User: The target is a Chloroflexota type II toxin-antitoxin mRNA interferase toxin of the RelE/StbE family.

Target sequence: MRKTLSPGSSINFRGKGENSAVSYQVRLRRAAQKQLDGLAGRDYQAVATAISHLEHEPRPRRVRKLAESGLWRTRVGRYRVIYTINDDEHLIVVVRVAGRSGATYRKL

Starting antibody Fv, numbered sequentially along each chain: VH: EVQLVQSGAEVKKPGESLKISCKASGYTFTSYYIGWVRQMPGKGLEWMGIIYPGSSGTRYSPSFQGQVTISADKSISTAYLQWSSLKASDTAMYYCARAIPDLIGMAYWGQGTLVTVSS VL: DIQMTQSPSSLSASVGDRVTITCQASQDDLADYNWYQQKPGKAPKLLIYDETYLHTGVPSRFSGSGSGTDFTLTISSLQPEDIATYYCQQDKFIEYVTFGQGTKVEIK

This is the structural model for those sequences.
């Protein structure tokens, strides 16, 4: 299993429950996890919180679809979270966490 | 369940064009990436590129950029690999596989299409 | 850019032997690494994903390990049905995917 979101290794994702709407599982690829782990203090908290919220709202307000790749991008302060949405699997895979100056997300 | 069924073997001459197919079933075609893999006789696996059928966006291995075209027709859930001018060195087995950015890698493979290019 | 070397290129071992195959990248690109088995005349099969996780239905004698630049597939007790060629795969979504050169495993 791909690493789950965490303030180091784990964030509590809501599982299926009687009162829950459909929840997505959120996972991070190695590059995204490394980028997240490299963020300091409040930036880490803001980005981690935004990623965990994707569990319940995979398409937050102002999200953009990157037309060529089929990836999704949402802004969190000066950072961008780039991820996939698979509605069939109820799965979100965070591919990158990048700042505005990061050339990495331009390849996506 | 998930199936990828490829078109049949091809025997061609150098300079001819070719388009081989990979028909997908058992899942939402537009939601998963499809990759193409070459295997020359007696040799290893080589990744050629991927397509996201939902957008038709493609990425190619540098070794194959400009050498082949990957495309898809979502109305019939089919991905394609195409050459405009075959070479003898294109003789190989070609696989399609569902490669997506999830935890399972390329878990679903087509049966392969043998392409033979000779004079 | 990043080269990957799989070793050995071939090996011959007895039933019950422990077999180790290695895959080494020229630098750590934070890619994710998978292992495949291919029997003659057949399409490849996924064995191990994300360095260490067994794909559904894969026997527990198969295991994967490693991080950074060095990755290993281990068969704890070789069986006759394990005659195949094994490939590591470097997967840096969506930027590049690279297979190792392969390791042919035979029973002597």
């Amino acid at each position: 299993m791909r690493k789950t979101l965490s303030p180091g290794s784990s964030i509590n994702f809501r599982g299926k429950g009687e009162n829950s709407a459909v929840s997505y599982q959120v996972r991070l690829r190695r590059a995204a996890q490394k980028q997240l782990d490299g963020l300091a203090g409040r930036d880490y908290q803001a980005v981690a919180t935004a990623i965990s919220h994707l569990e319940h709202e995979p398409r937050p307000r102002r999200v953009r679809k990157l037309a060529e790749s089929g990836l999704w991008r949402t802004r969190v302060g000066r950072y961008r979270v780039i991820y996939t949405i698979n509605d069939d699997e109820h799965l979100i895979v965070v591919v990158r966490v990048a700042g505005r100056s990061g050339a990495t997300y331009r390849k996506l | 369940e998930v199936q990828l069924v490829q078109s049949g073997a091809e025997v061609k001459k150098p300079g001819e064009s070719l388009k081989i197919s990979c028909k997908a079933s058992g899942y939402t075609f537009t939601s998963y990436y499809i990759g193409w893999v070459r295997q020359m006789p007696g040799k290893g696996l080589e990744w050629m590129g991927i397509i996201y059928p939902g957008s038709s966006g493609t990425r190619y291995s540098p070794s194959f950029q400009g050498q082949v075209t990957i495309s898809a027709d979502k109305s019939i859930s089919t991905a394609y690999l195409q050459w405009s001018s075959l070479k003898a060195s294109d003789t190989a087995m070609y696989y399609c596989a569902r490669a997506i950015p999830d935890l399972i890698g390329m878990a679903y493979w087509g049966q392969g299409t043998l392409v033979t290019v000779s004079s | 850019d990043i080269q990957m070397t799989q070793s050995p290129s071939s090996l011959s071992a007895s039933v019950g032997d422990r077999v180790t195959i290695t895959c080494q990248a020229s630098q750590d690109d934070l890619a994710d690494y998978n292992w495949y088995q291919q029997k003659p005349g057949k399409a490849p099969k996924l064995l191990i994903y994300d360095e260490t996780y067994l794909h559904t239905g894969v026997p527990s004698r198969f295991s994967g390990s490693g991080s950074g630049t060095d990755f290993t597939l281990t068969i704890s007790s070789l069986q006759p049905e394990d005659i195949a060629t094994y490939y590591c795969q470097q997967d840096k979504f969506i930027e590049y995917v690279t297979f190792g050169q392969g390791t042919k495993v035979e029973i002597k």

Reply: All structures and binding effects here are predicted rather than measured, and may be mistaken.

User: Tell me if heavy-chain L103N with light-chain Y53W/F93V compromises binding.

Reply: Yes, predicted binding is severely compromised, so the starting design remains the parent. In CDR-L3, F93 rests against target L71 and V95 and hydrogen-bonds through its backbone to R96. V93 trades these for contact with R29. Heavy-chain N103 only grazes the target, and light-chain 53 makes no lasting contact either way. Losing the aromatic ring is the likeliest cause, though it isn't isolated.

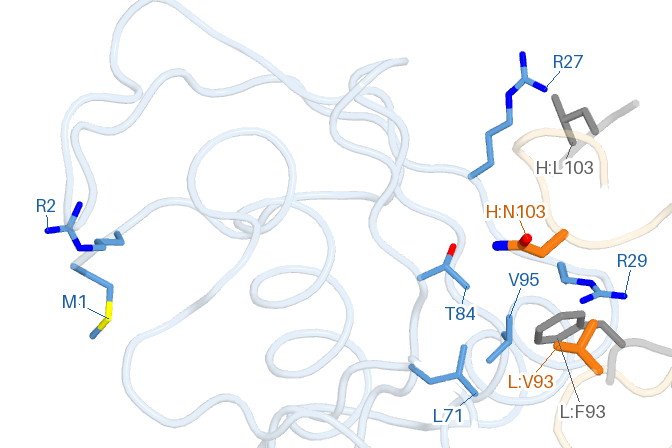
Light-chain F93V and heavy-chain L103N near target R29, L71, T84 and V95, with old side chains gray, new ones orange and target residues blue. The close-ups each come from a single predicted structure, whose polar contacts are dashed; the discussion ignores those that don't recur across predictions.

User: Is light-chain E95Y harmful or helpful to the complex?

Reply: Harmful, by prediction, so the parent stays. E95 in CDR-L3 forms a salt bridge with target R96. Tyrosine instead lies against target K107 and hydrogen-bonds to its backbone, which apparently cannot replace the charge pairing.

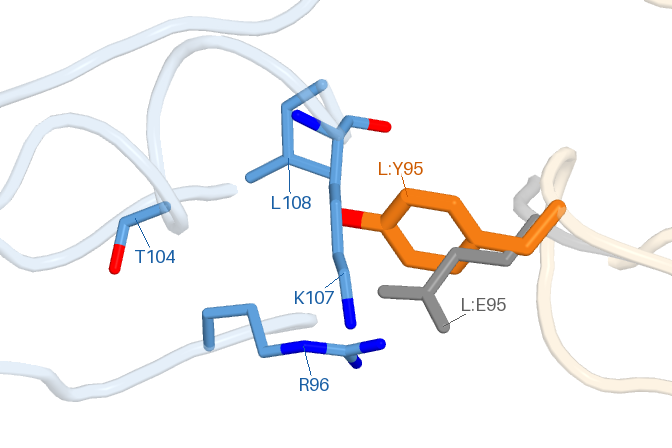
Light-chain E95Y with target R96, T104, K107 and L108.

User: Is light-chain L30D/D32Y/I94P expected to enhance or reduce affinity?

Reply: It is expected to enhance it, and this design becomes the parent. In CDR-L1, D30 keeps leucine's contacts with target A31 and K34, reaches R30 and adds a salt bridge to K34. Y32 gives up salt bridges to target R2 and R29, but still lies along R29 and R30 and hydrogen-bonds to the R30 backbone. In CDR-L3, P94 adds target L71 to the existing L108 contact. The antibody also repositions, rearranging heavy-chain hydrogen bonds, so no single substitution can take the credit.

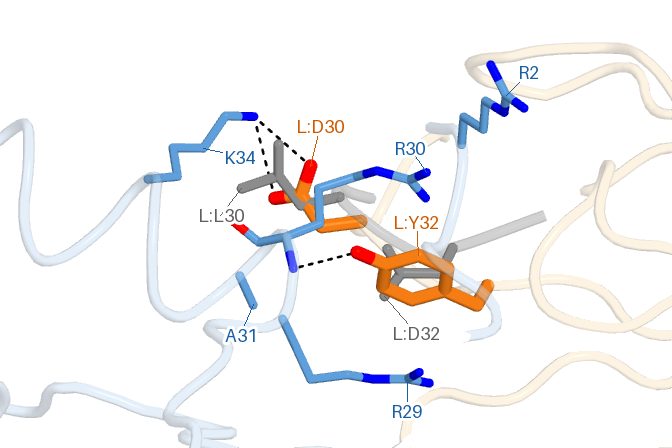
Light-chain D32Y and L30D with target R2, R29, R30, A31 and K34.

User: Rank light-chain Y32Q/P94I/E95M against the parent: which binds more strongly?

Reply: The parent is predicted to bind far more strongly, and is kept. Q32 holds on to target R30 but loses R29, I94 lets go of L71 and L108, and M95 swaps the R96 salt bridge for contact with L108. The binding position moves too. Losing that bridge fits the E95Y result, but all three substitutions could contribute.

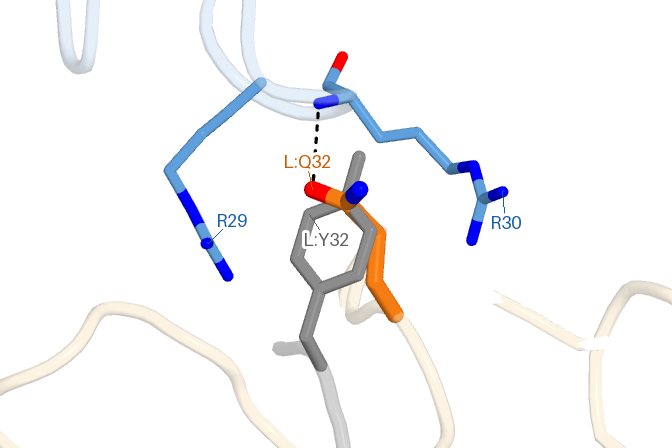
Light-chain Y32Q with target R29 and R30.

User: Rate heavy-chain P101L/D102G with light-chain Y32S: helps, hurts or neutral?

Reply: It hurts predicted binding, so the parent is unchanged. In CDR-H3, residue 101 moves from target E89 to L91, while G102 loses aspartate's salt bridge to R27 and only brushes T84 and N86. Light-chain S32 hydrogen-bonds to target R29 but lacks tyrosine's broad contact with R29 and R30. This design cannot separate the three effects.

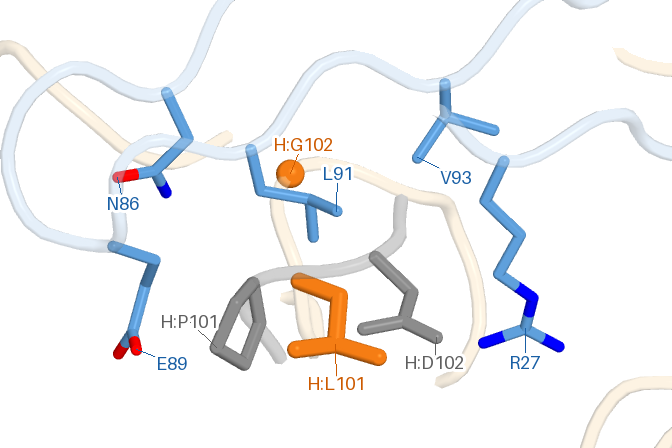
Heavy-chain P101L and D102G with target R27, N86, E89, L91 and V93.

User: True or false: heavy-chain T28K would outperform the parent.

Reply: True, it is predicted to bind better, and it becomes the parent. T28 in CDR-H1 touches and hydrogen-bonds to target D88, whereas K28 only touches it. A positive charge might suit this acidic loop, but no salt bridge appears, and the contacts don't explain the gain.

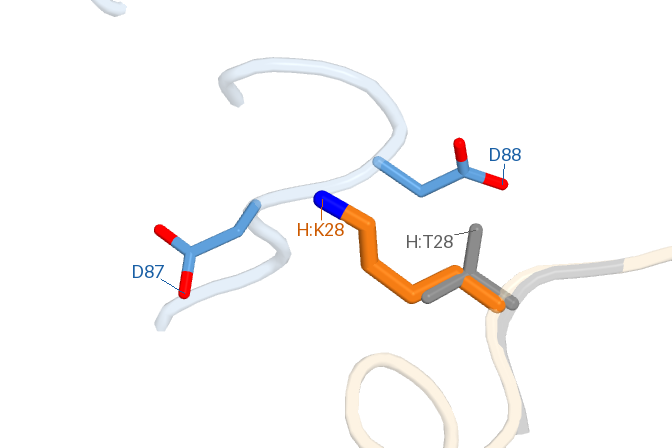
Heavy-chain T28K with target D87 and D88.

User: Tell me if heavy-chain K28I compromises binding.

Reply: No, predicted binding is about the same, and the parent keeps K28. Isoleucine sits against target D88 as lysine does. That argues against charge as the source of the previous gain and suggests that a somewhat larger side chain than threonine is enough.

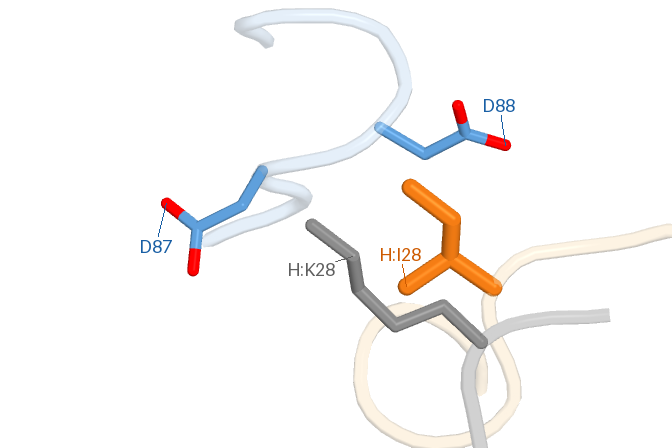
Heavy-chain K28I with target D87 and D88.

User: Is light-chain Y32S alone harmful or helpful?

Reply: Very harmful in the prediction, and it is not kept. Tyrosine covers target R29 and R30 and hydrogen-bonds to the R30 backbone, while serine hardly reaches either. The salt bridge from light-chain D50 to target R29 also disappears. An aromatic ring offers a broad surface for long arginine side chains, which probably explains its value here.

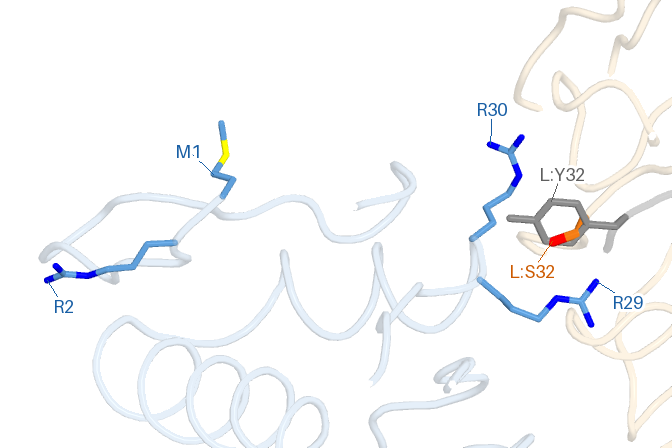
Light-chain Y32S with target R2, R29 and R30.

User: Is heavy-chain Y32W/G57V with light-chain Y32Q expected to enhance or reduce affinity?

Reply: It is expected to reduce it sharply, so the parent stands. Heavy-chain Y32 in CDR-H1 contacts target N86 and D88 and hydrogen-bonds to D88 and E89. Tryptophan, lacking the hydroxyl, only leans on E89. In CDR-H2, V57 presses against target E68 and S69, where glycine made only light contact, and neighbouring T58 loses its backbone hydrogen bond to A67. Light-chain Q32 keeps tyrosine's contacts, so the heavy-chain changes are plausible causes, though neither is isolated.

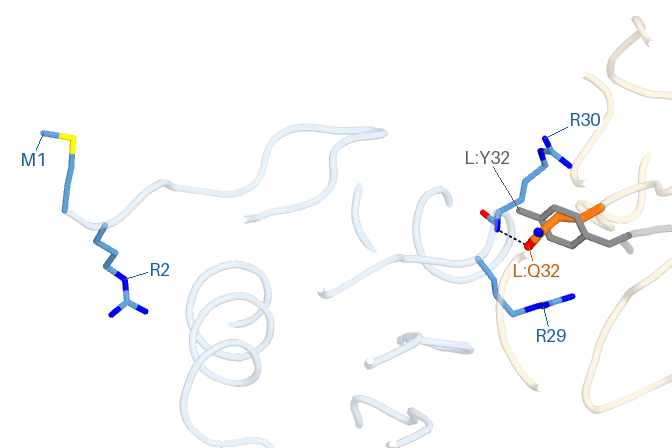
Light-chain Y32Q with target R2, R29 and R30.

User: Rank light-chain Y32E/E51L/P94G against the parent.

Reply: The parent is far stronger in the prediction, and stays. E32 keeps tyrosine's contacts and adds a salt bridge to target R29. However, L51 in CDR-L2 loses glutamate's bridge to target R30, and G94 gives up L71 and nearly all contact with L108. The antibody shifts and loses heavy-chain hydrogen bonds to target D88. The new charge pair apparently cannot offset these losses.

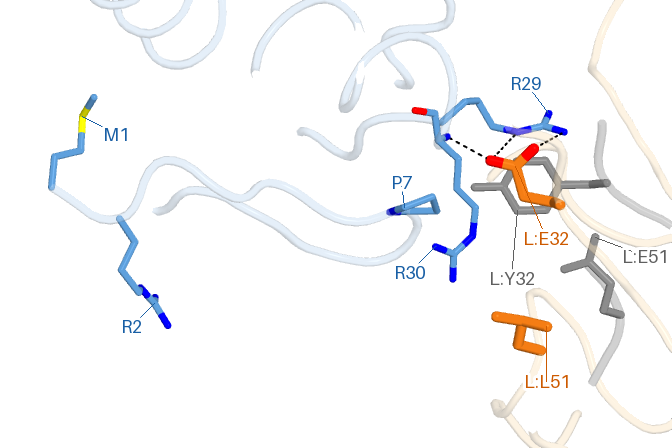
Light-chain Y32E and E51L with target R2, R29 and R30.

User: Rate heavy-chain D102G alone: helps, hurts or neutral?

Reply: It helps predicted binding, giving a new parent. The salt bridge to target R27 goes, but glycine's backbone hydrogen-bonds to target T84, and heavy-chain L103 gains contact with V93. Removing the side chain probably lets CDR-H3 settle closer to the target's strands. This suggests that the earlier design containing D102G suffered from its other substitutions.

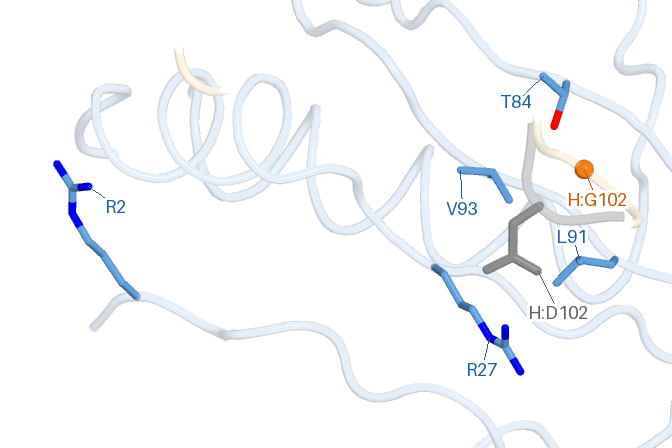
Heavy-chain D102G with target R27, T84, L91 and V93.

User: True or false: light-chain D91M would outperform the parent.

Reply: False, it is predicted to bind far worse, and is dropped. D91 in CDR-L3 forms a salt bridge with target R29. Methionine makes no stable contact, and the antibody adopts a different binding mode, suggesting that this charge pair helps anchor the complex.

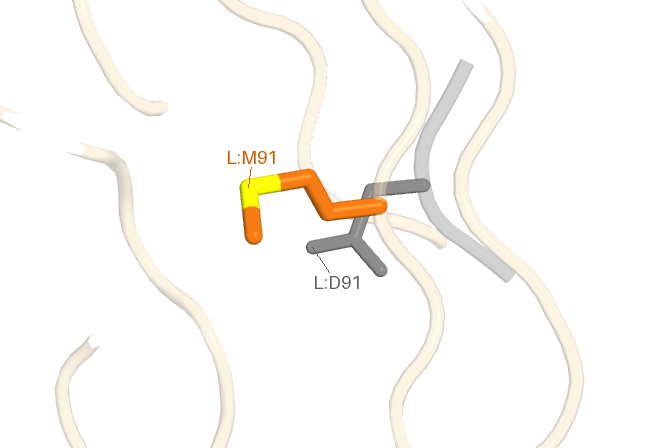
Light-chain D91M, with the old binder overlaid on the new pose and no target residue near enough to draw.

User: Tell me if heavy-chain G54R/T58K with light-chain Y32L compromises binding.

Reply: Yes, predicted binding falls steeply, so the parent remains. In CDR-H2, position 54 makes no lasting contact before or after, while K58 loses threonine's backbone hydrogen bonds to target A67 and S69. Light-chain L32 still touches target R29 and R30 but lacks the hydrogen bond to the R30 backbone. The antibody also moves, and the blame cannot be divided.

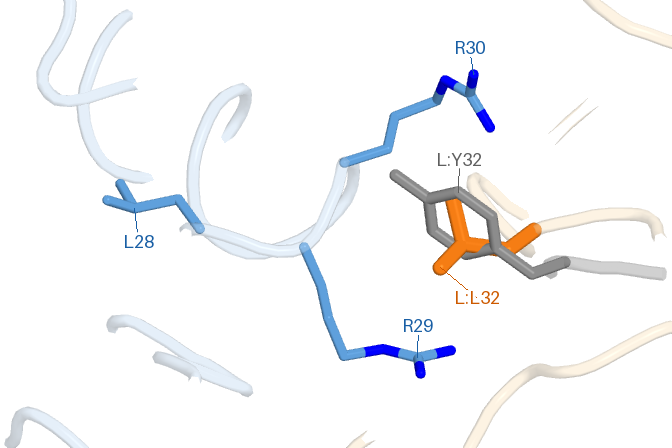
Light-chain Y32L with target L28, R29 and R30.

User: Is light-chain Y32E/E51L/P94G harmful or helpful now that the parent has heavy-chain G102?

Reply: It is again predicted to be very harmful, and is not kept. L51 loses the bridge to target R30, G94 loses L71 and L108, and this time E32 forms no bridge to R29. As the antibody shifts, heavy-chain K28 and S31 lose their hold on target D88.

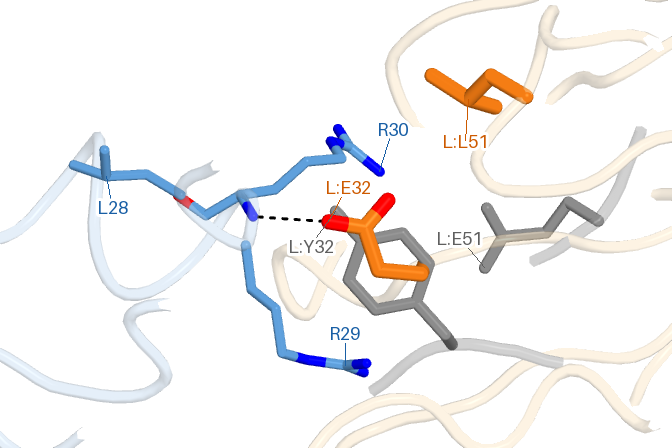
Light-chain Y32E and E51L with target L28, R29 and R30.

User: Is heavy-chain T58R/G102S with light-chain E51H expected to enhance or reduce affinity?

Reply: It is expected to reduce it, so the parent is retained. Heavy-chain R58 keeps the backbone hydrogen bond to target A67 but not to S69. S102 loses glycine's bond to target T84, and heavy-chain L103 leaves V93, consistent with little room for a side chain at 102. Light-chain H51 loses the bridge to target R30. Any of these could contribute.

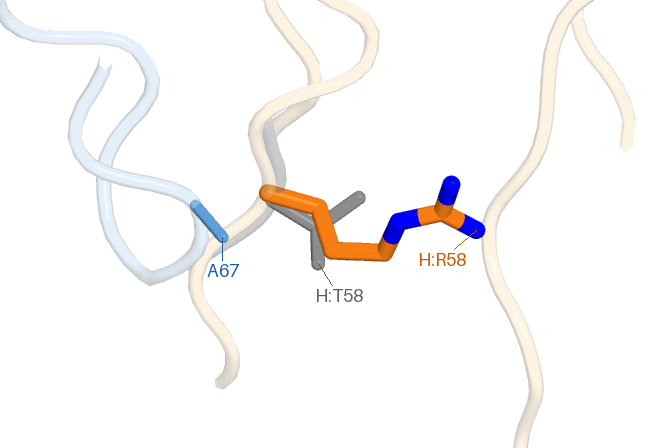
Heavy-chain T58R with target A67.

User: Which design is best overall, and what does this target want from a binder?

Reply: The best carries heavy-chain T28K/D102G and light-chain L30D/D32Y/I94P. It is predicted to bind far better than the starting design, with a confidently modelled interface.

Its sequence: VH: EVQLVQSGAEVKKPGESLKISCKASGYKFTSYYIGWVRQMPGKGLEWMGIIYPGSSGTRYSPSFQGQVTISADKSISTAYLQWSSLKASDTAMYYCARAIPGLIGMAYWGQGTLVTVSS VL: DIQMTQSPSSLSASVGDRVTITCQASQDDDAYYNWYQQKPGKAPKLLIYDETYLHTGVPSRFSGSGSGTDFTLTISSLQPEDIATYYCQQDKFPEYVTFGQGTKVEIK

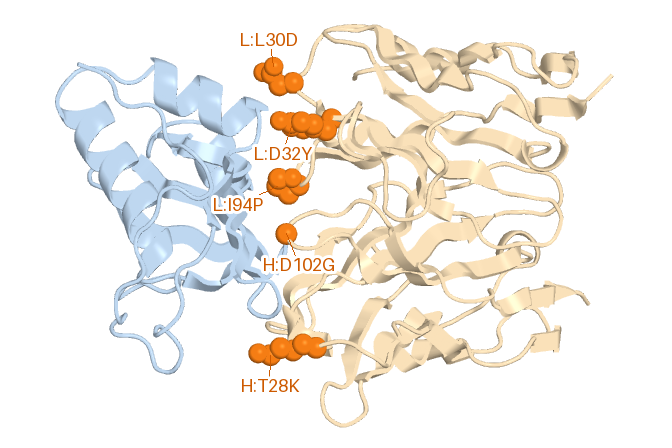
The final complex, with the target pale blue, the binder pale orange and side chains that differ from the start as orange spheres.

The predictions favor a light chain that meets the target's basic residues with acids: D91 and D50 at R29, E51 at R30, D30 at K34 and E95 at R96. Single substitutions support D91 and E95 most directly. They also favor tyrosine at light-chain 32, lying along target R29 and R30. Nonpolar light-chain F93 and P94 cover the surface around target L71 and L108, although neither is tested alone.

On the heavy chain, they favor glycine at 102, close to target T84, and lysine or isoleucine at 28, beside D88. The best design also keeps heavy-chain Y32 against target N86 and D88, and T58 paired with the backbone of A67 and S69, though these are changed only in combinations.

The predictions argue against neutralizing light-chain D91 or E95, shrinking light-chain Y32, or preserving every salt bridge on principle: at heavy-chain 102, a close backbone fit appears to be worth more than the charge pair it replaces.